# Side-chain swaps in a minibinder against a transferase

The site on this transferase posed a problem of mixed chemistry. It was built mostly from loops, where greasy side chains lay among amides and exposed backbone groups, with lysines and arginines at both ends. A binder had to cover the nonpolar patches while giving hydrogen-bond partners to the polar groups it buried along the way.

Target sequence: MITEPDWNGRSSNPNGIVNIGENTKIRELVIINKPTEHETYIGNNCYLMNRCFVGHDCRIGNNVQLNPGCSVAGFVTINDYSCIGMNASIHQHSKIGKCCLIGAGSFFKGETPSGITWGGVPAKPIKVNNIGIERSDLSNNEKELIIHNAKLFIDRFKTSSNI

Starting binder, 93 residues: SDESRAQLLAEAENLIQWYEDMKEMGLYPFSEDESYYFEQAAYYFERGDAEQTGYYLARAFEEMDEEEYEDYAIMFGLDFDNKQEFVDFLFSQ

The two are predicted to dock like this:
């Protein structure tokens, strides 16, 4: 379950910790790597489904769902209420905002604002994640801001693709 | 067909496990009807009854709207064009 991060000959920091929050459920065959720097962190109320992988030095927030077989590489940030779809891959150093959904089988690399549904190889923005935003415990003001910014992001992506 | 039953049982396993864990964690507000249908689906799934498992999963999904279905399909890679096609598949076993 908790193992050494043997990527490119790096080993764990003996003073580093793996921190897992309260009410987080971890299913069978999940692997979580020890940090190479200071901390591999998983917050509260997360659901890590069978065979998912959490790489070294990740920071996973609260209420995050990792679906079966997904792989989160090292130094990834996944913010609250986001969901990583079945067998999706998240490239190292990626940053995922709140209330995002990364579709099953996708490869995501880079940074996304909150409230976006992504899919494909490589992943592209699909839509505003309305259900994920509405089901979150975020304030109504924050939900409205996320929806507004997500719509602008999607519109900008569509405009750029038409050029 | 044997392939259709195998597909149904694979989808059922993921959905039932998701339901049971989310209910246990207290993180999803299932309606009374959704809970009843998922509980019945789980009961028949454990007994290997694909027909009854499919029936009760179909009834659970009938309680959802199309946007909720779409998110499930994206999360789990369901290859059905819309909720009704998935529901029809579940009923067909």
């Amino acid at each position: 379950m908790i193992t050494e991060p043997d990527w490119n000959g790096r080993s764990s920091n003996p003073n580093g910790i793996v921190n897992i929050g309260e009410n987080t459920k971890i299913r069978e065959l999940v692997i979580i790597n020890k940090p190479t720097e200071h901390e591999t962190y998983i917050g509260n109320n997360c659901y890590l489904m069978n065979r998912c992988f959490v790489g070294h030095d990740c920071r996973i927030g609260n209420n995050v769902q990792l679906n079966p077989g997904c792989s989160v590489a090292g130094f990834v940030t996944i913010n609250d209420y986001s969901c990583i779809g079945m067998n999706a891959s998240i490239h190292q150093h990626s940053k995922i905002g709140k209330c995002c959904l990364i579709g099953a089988g996708s490869f995501f690399k880079g940074e996304t604002p909150s409230g976006i549904t992504w899919g494909g190889v490589p992943a592209k923005p699909i839509k505003v994640n309305n259900i994920g935003i509405e089901r979150s415990d975020l304030s109504n003001n924050e939900k409205e801001l996320i929806i507004h910014n997500a719509k602008l992001f999607i519109d900008r992506f569509k405009t750029s693709s038409n050029i | 067909s044997d392939e259709s039953r195998a597909q149904l049982l694979a989808e059922a396993e993921n959905l039932i496990q998701w339901y049971e864990d989310m209910k246990e964690m207290g993180l999803y507000p299932f309606s009374e009807d959704e809970s009843y249908y998922f509980e019945q689906a789980a009961y028949y799934f454990e007994r290997g009854d694909a027909e009854q498992t499919g029936y009760y999963l179909a009834r659970a999904f009938e309680e959802m709207d199309e946007e909720e279905y779409e998110d499930y399909a994206i999360m789990f890679g369901l290859d059905f064009d819309n909720k009704q096609e998935f529901v029809d598949f579940l009923f067909s076993q």

All structures and binding changes described here were computed, and none was confirmed by measurement.

In the starting model, binder helix 1 lay against the target's K25, R27 and Y47. Binder helix 4 ran from target M49 and N67, past L101, to K127 and R135. A script chose the swaps, and each round was built on and compared with the working design, meaning the best one up to that point.

## Round 1: L9I and F86Y

This round examined L9I together with F86Y, and predicted binding was enhanced by the pair. Neither binder position, 9 in helix 1 or 86 in helix 5, kept up contact with the target before or after. Elsewhere, binder E70 settled against target K127, already its salt-bridge partner.

The contacts did little to explain the gain. A subtle adjustment of the binder's fold was possible, but neither swap could be credited alone. Both entered the working design.

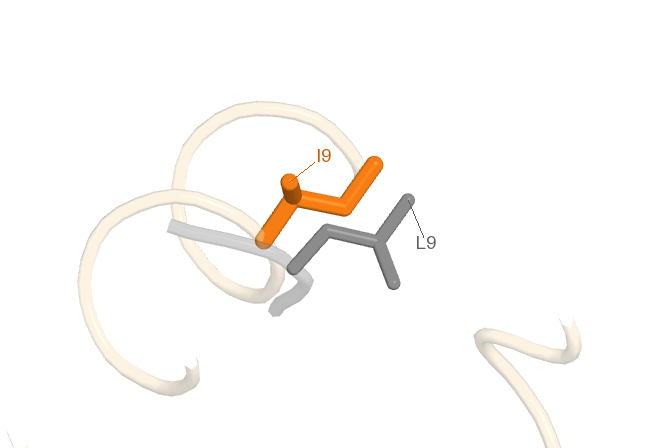
The L9I site, with no target residue near enough to draw; close-ups show the old side chain in gray, the new one in orange and target residues in blue. The close-ups each come from a single predicted structure, whose polar contacts are dashed; some don't hold up in repeat predictions, and the text doesn't count them.

## Round 2: M25R

A quick pass on M25R suggested that it hurt predicted binding badly. In helix 1, the binder's methionine had rested against target K25 and Y47 while its backbone hydrogen-bonded to target N23. With arginine there, the model could not place the binder reliably, so there were no new contacts to read.

A positive charge next to the target's lysine was a plausible cause, though only an inference. Methionine stayed.

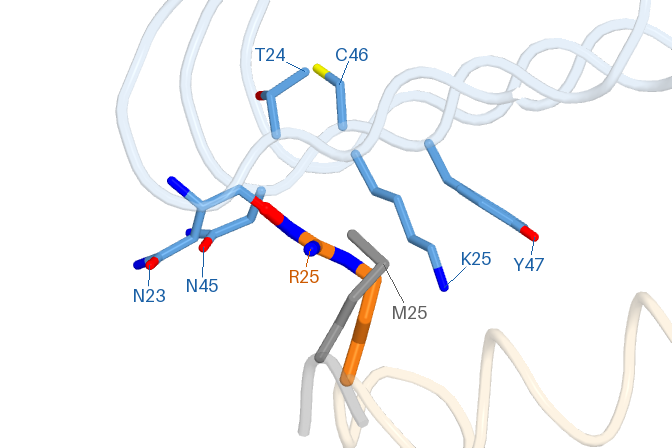
M25R, shown with target N23, T24, K25, N45, C46 and Y47.

## Round 3: M75R

Introducing M75R gave an improvement in predicted binding. This helix 4 methionine had touched target C83 and L101 and made backbone hydrogen bonds with target N67 and M86. Arginine kept all of that and added a hydrogen bond to target Q65, which binder M22 now touched too.

Arginine's long hydrocarbon stem could apparently stand in for methionine while its tip reached a polar partner. That seemed to outweigh the nearby positive charge of target R135, and the loss of both binder D71's salt bridge and E70's packing with target K127. M75R was carried forward.

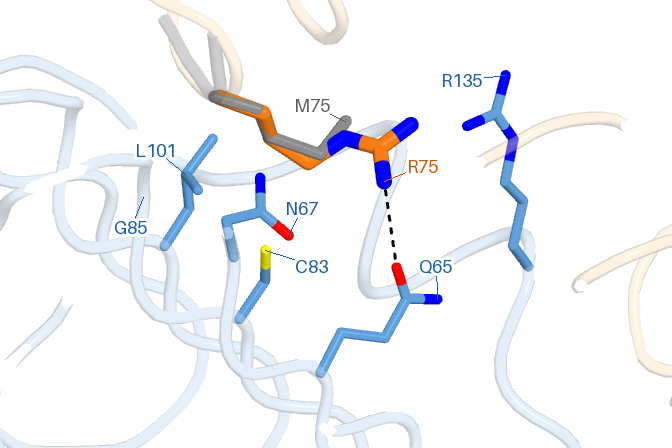
M75R, shown with target Q65, N67, C83, G85, L101 and R135.

## Round 4: E51A

For the binder in complex with the target, E51A was computed to be an affinity-neutral change. The position lay in binder helix 3, and neither glutamate nor alanine had a lasting partner on the target. Removing a charge away from the interface apparently mattered little, and the working design kept E51.

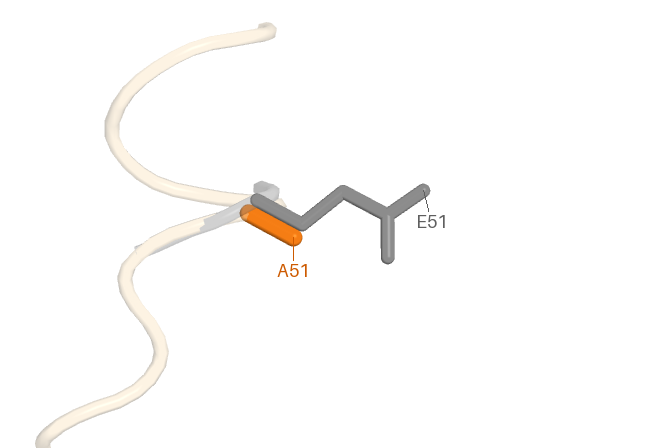
The E51A site, with no target residue within drawing range.

## Round 5: M25R with R75 in place

Here is what M25R did to the updated binder: it lowered predicted affinity sharply. This time there was a pose to inspect. The arginine hydrogen-bonded to the backbone of target N45 and lay against N45 and Y47, but methionine's contacts with target N23 and K25 were gone.

Binder W18, M22 and L27 also lost their packing with target Y47, Q65 and N45, respectively. One new hydrogen bond looked like poor payment for unsettling the neighborhood, and the swap was dropped.

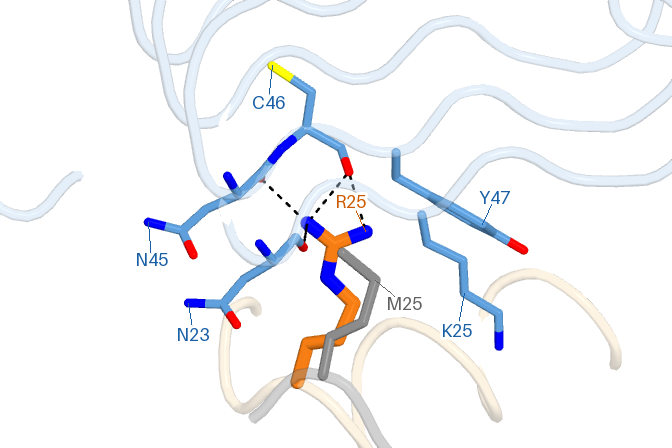
M25R among target N23, K25, N45, C46 and Y47.

## Round 6: D2E and L27Q

D2E and L27Q were examined together, and modelled binding was essentially unaffected. Binder position 2, at the start of helix 1, stayed clear of the target with either acid. In the loop after that helix, binder L27 had leaned on target N45, whereas glutamine hydrogen-bonded to that residue's backbone.

Trading a nonpolar contact for a polar one may have come out about even here. Neither swap was kept.

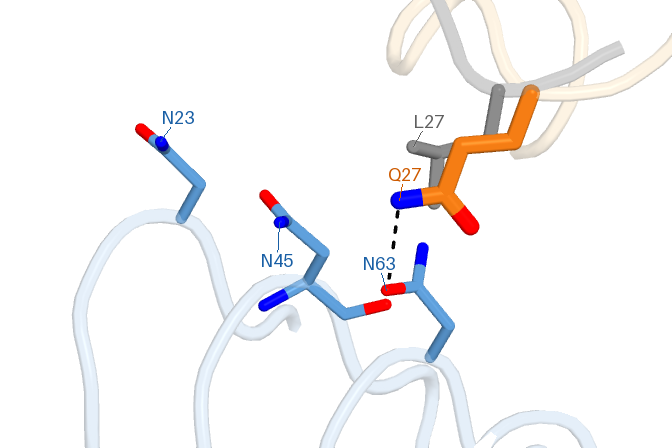
L27Q, shown with target N23, N45 and N63.

## Round 7: I74L

On a quick pass, I74L seemed to help predicted binding. The helix 4 isoleucine had touched target L101 and T117. Leucine kept L101, exchanged T117 for G103 and preserved the backbone hydrogen bond with target A104. Binder F76 meanwhile lost its contact with target N67.

Since the two side chains are isomers, shape was the likely explanation. Leucine branches one carbon farther from the backbone, which may have suited the space over the target's glycine, and it also tends to favor helices. I74L joined the working design.

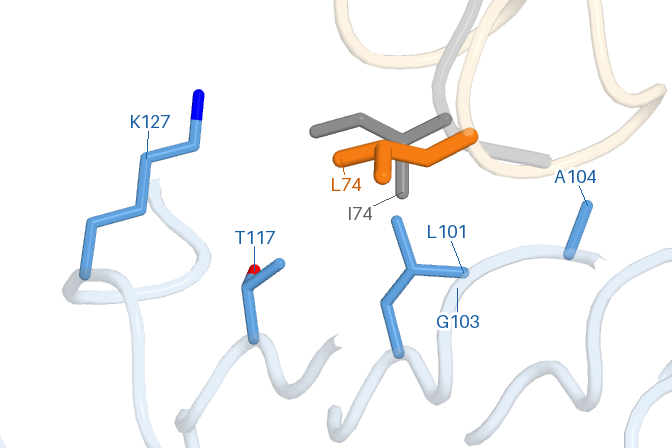
I74L, shown with target L101, G103, A104, T117 and K127.

## Round 8: Q17N and D65S

Introducing Q17N and D65S brought a decline in predicted binding. Binder Q17, in helix 1, had lain against target R27, while the shorter asparagine only grazed target Y47. Binder position 65, in a loop, held no persistent contact as aspartate or serine.

The lost reach at 17 was the visible suspect, but this pair could not separate the two effects. Both swaps were set aside.

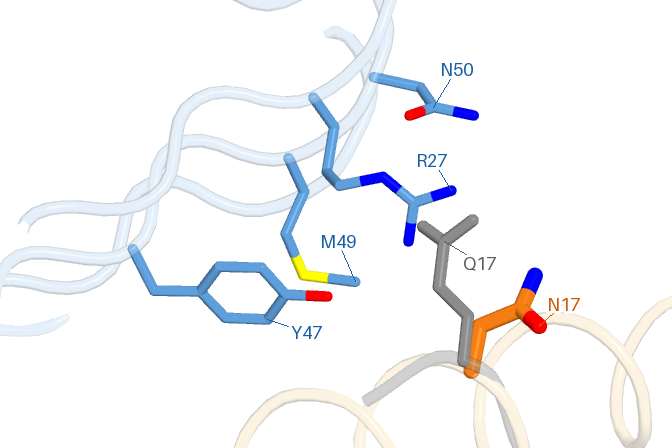
Q17N, shown with target R27, Y47, M49 and N50.

## Round 9: Q17N alone

In the modelled complex, Q17N by itself was an affinity-reducing change. Asparagine again left target R27 and merely brushed Y47. Binder D21 picked up packing against R27, evidently without making up the difference.

D65S was therefore not needed for a decline. The amide was the same but the side chain was one methylene shorter, suggesting that length mattered at this position. Glutamine stayed.

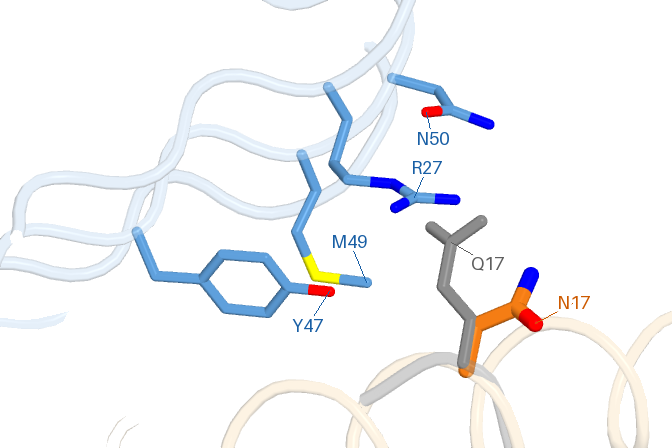
Q17N as a single swap, with target R27, Y47, M49 and N50.

## Round 10: M25R and V87A

What M25R and V87A did to this binder was lower its predicted affinity by a large margin. The arginine's only contact was a hydrogen bond to the backbone of target N45, replacing methionine's hold on target N23, K25 and Y47. Binder M22 left target Q65, and binder D71 lost a salt bridge it had by then formed with target R135.

Binder position 87, in helix 5, was off the interface with either residue. Its share was unknown, but M25R had produced drops this large without it. Neither swap was retained.

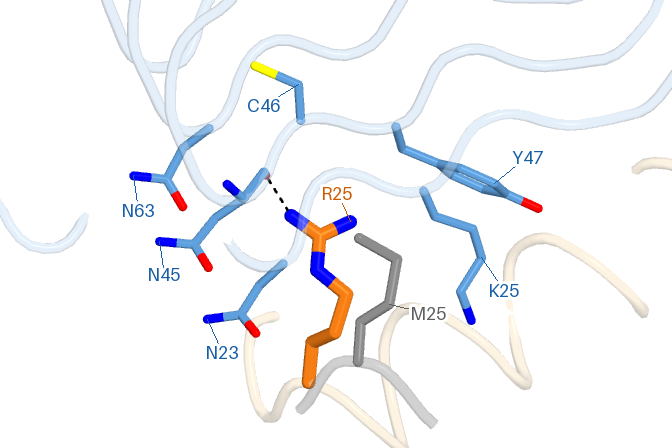
M25R, shown with target N23, K25, N45, C46, Y47 and N63.

## Round 11: M25R with L74 and R75 in place

M25R was examined alone on this background, and predicted binding was greatly diminished. The arginine lay against target N45 and hydrogen-bonded to the backbones of N45 and C46, again giving up target N23, K25 and Y47. Binder M22 shifted from target Q65 to Y47.

In every interpretable pose, arginine had abandoned the target's lysine. This fitted the idea that the spot suited a neutral side chain able to lie along that lysine's stem. M25 remained.

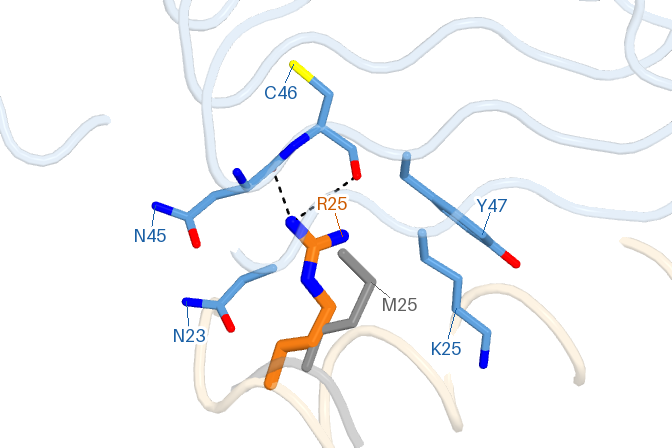
M25R beside target N23, K25, N45, C46 and Y47.

## Round 12: M22S and E70Q

A quick pass on M22S with E70Q came out about neutral for predicted binding. In helix 1, binder M22 had touched target Q65, while serine just skimmed target Y47. In helix 4, binder E70 had formed a salt bridge with target K127, which glutamine hardly reached.

Two contacts thus faded at no clear cost. Both may have been dispensable, although offsetting effects could not be excluded. The working design did not change.

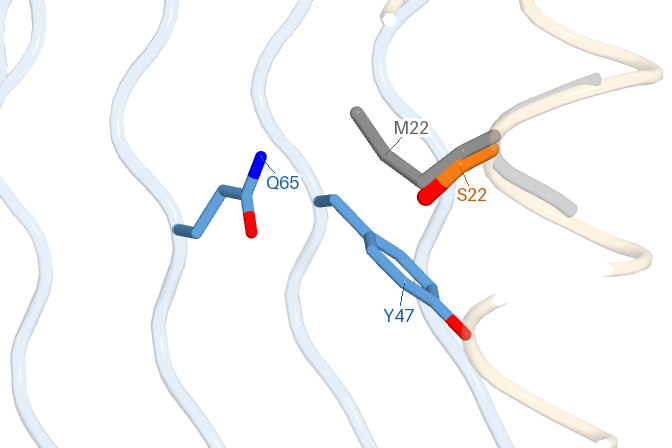
M22S, shown with target Y47 and Q65.

## Round 13: F76R

Introducing F76R led to a steep decline in predicted binding. The helix 4 phenylalanine had rested on target M49, whereas arginine made only glancing contact with target M86 and A104. Over in helix 1, binder W18 lost its packing with target Y47 and its hydrogen bond to Q65, and binder M25 lost its backbone bond to target N23. Binder M22 gained contact with target Y47.

An aromatic ring is a good partner for methionine, and this one may also have helped seat helix 1. Unlike at neighboring position 75, arginine found no firm partner. F76 was kept.

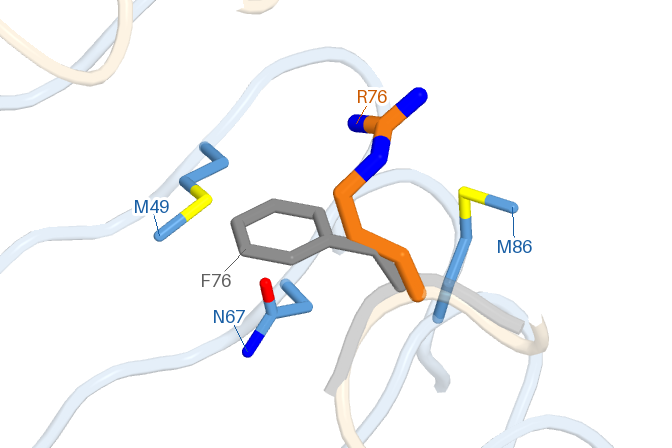
F76R, shown with target M49, N67 and M86.

## Round 14: E67Y and R75H

For the complex, E67Y with R75H was predicted to be a strongly affinity-reducing change. Both sat in binder helix 4, where E67 had touched target I131 and R75 had engaged target Q65, N67, C83 and M86. The variant yielded no trustworthy binding pose.

Histidine may have been too short to replace arginine, or tyrosine too bulky beside the target's isoleucine. The blame could not be divided, and both swaps were discarded.

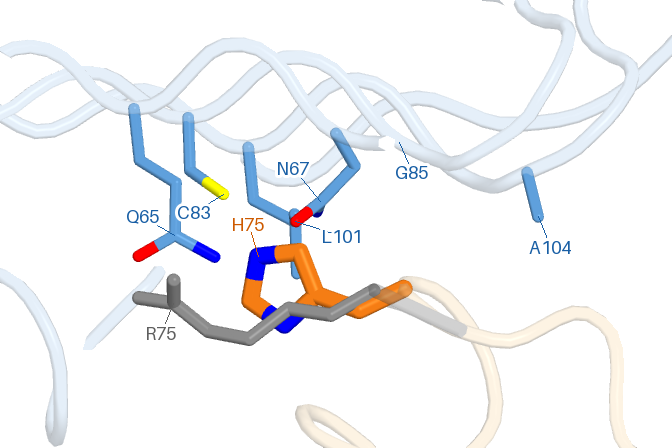
R75H, shown with target Q65, N67, C83, G85, L101 and A104.

## Round 15: E68F

Here is what E68F did: it cut predicted affinity severely. The helix 4 glutamate had formed a salt bridge with target R135, and phenylalanine could only lie against that arginine. Binder W18 lost its contacts with target M49 and Q65, and binder M22 moved from target Q65 to Y47.

Binder F76 gained contacts with target N67 and P68, but they did not rescue the design. The target's arginine appeared to prefer a countercharge to a ring, so E68 stayed.

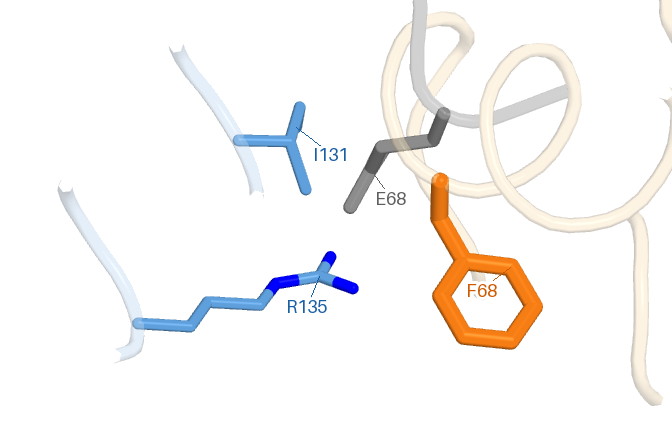
E68F, shown with target I131 and R135.

## Round 16: N14H

N14H was examined, and computed binding was largely unaffected by it. In binder helix 1, asparagine had only brushed target M49, P68 and M86. The larger histidine made fuller contact with P68 and M86, but binder Q17 lost touch with target R27.

The gain and loss may have cancelled, which would fit the earlier cost of shortening Q17. The swap was not adopted.

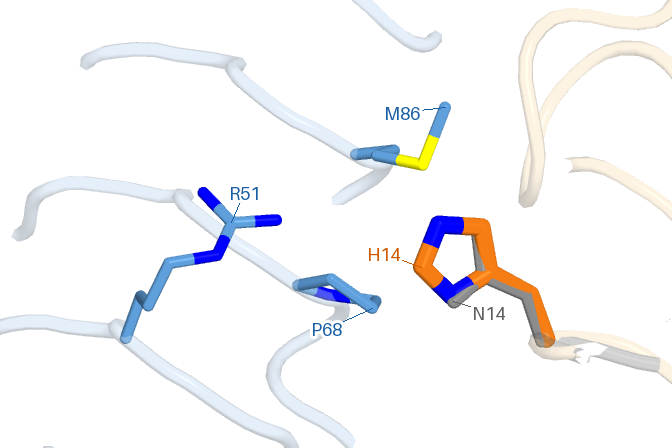
N14H, shown with target R51, P68 and M86.

## The resulting design

The best design overall was the one reached in round 7, carrying L9I, I74L, M75R and F86Y. It was predicted to bind far better than the starting binder, with a confidently modelled interface.

Final binder: SDESRAQLIAEAENLIQWYEDMKEMGLYPFSEDESYYFEQAAYYFERGDAEQTGYYLARAFEEMDEEEYEDYALRFGLDFDNKQEYVDFLFSQ

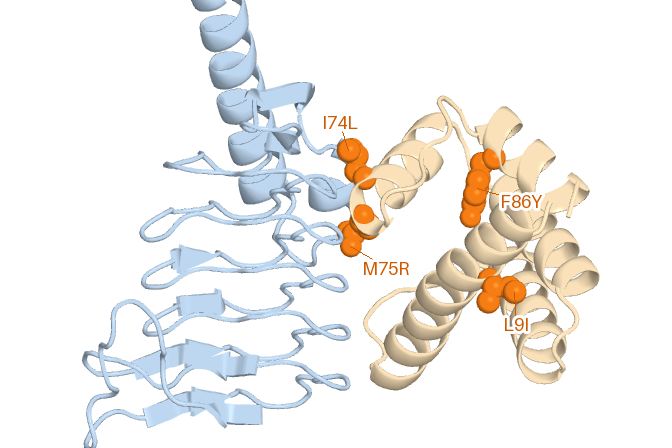
The whole final complex, with the target in pale blue, the binder in pale orange and side chains that differ from the start as orange spheres.

## What this target wanted from a binder

On helix 4, the predictions favored leucine at 74 over target L101 and G103, arginine at 75 reaching target Q65, and an aromatic ring at 76 against target M49. They also favored an acid at 68 facing target R135, which binder Y28 and D71 engaged as well.

On helix 1, they favored a neutral methionine at 25 against target K25 and Y47, and glutamine's reach at 17 toward target R27. Binder W18 lay against target Y47 and M49, while binder D21 and E24 paired with the nearby positive charges, though those three were never swapped. Binder positions 14, 22, 27 and 70 looked more forgiving of the replacements tried.

The swaps to avoid, by these predictions, were arginine at 25 or 76, asparagine at 17, phenylalanine at 68, and E67Y combined with R75H. New contacts tended to be favored when they came on top of a residue's existing grip, and seldom when they replaced it.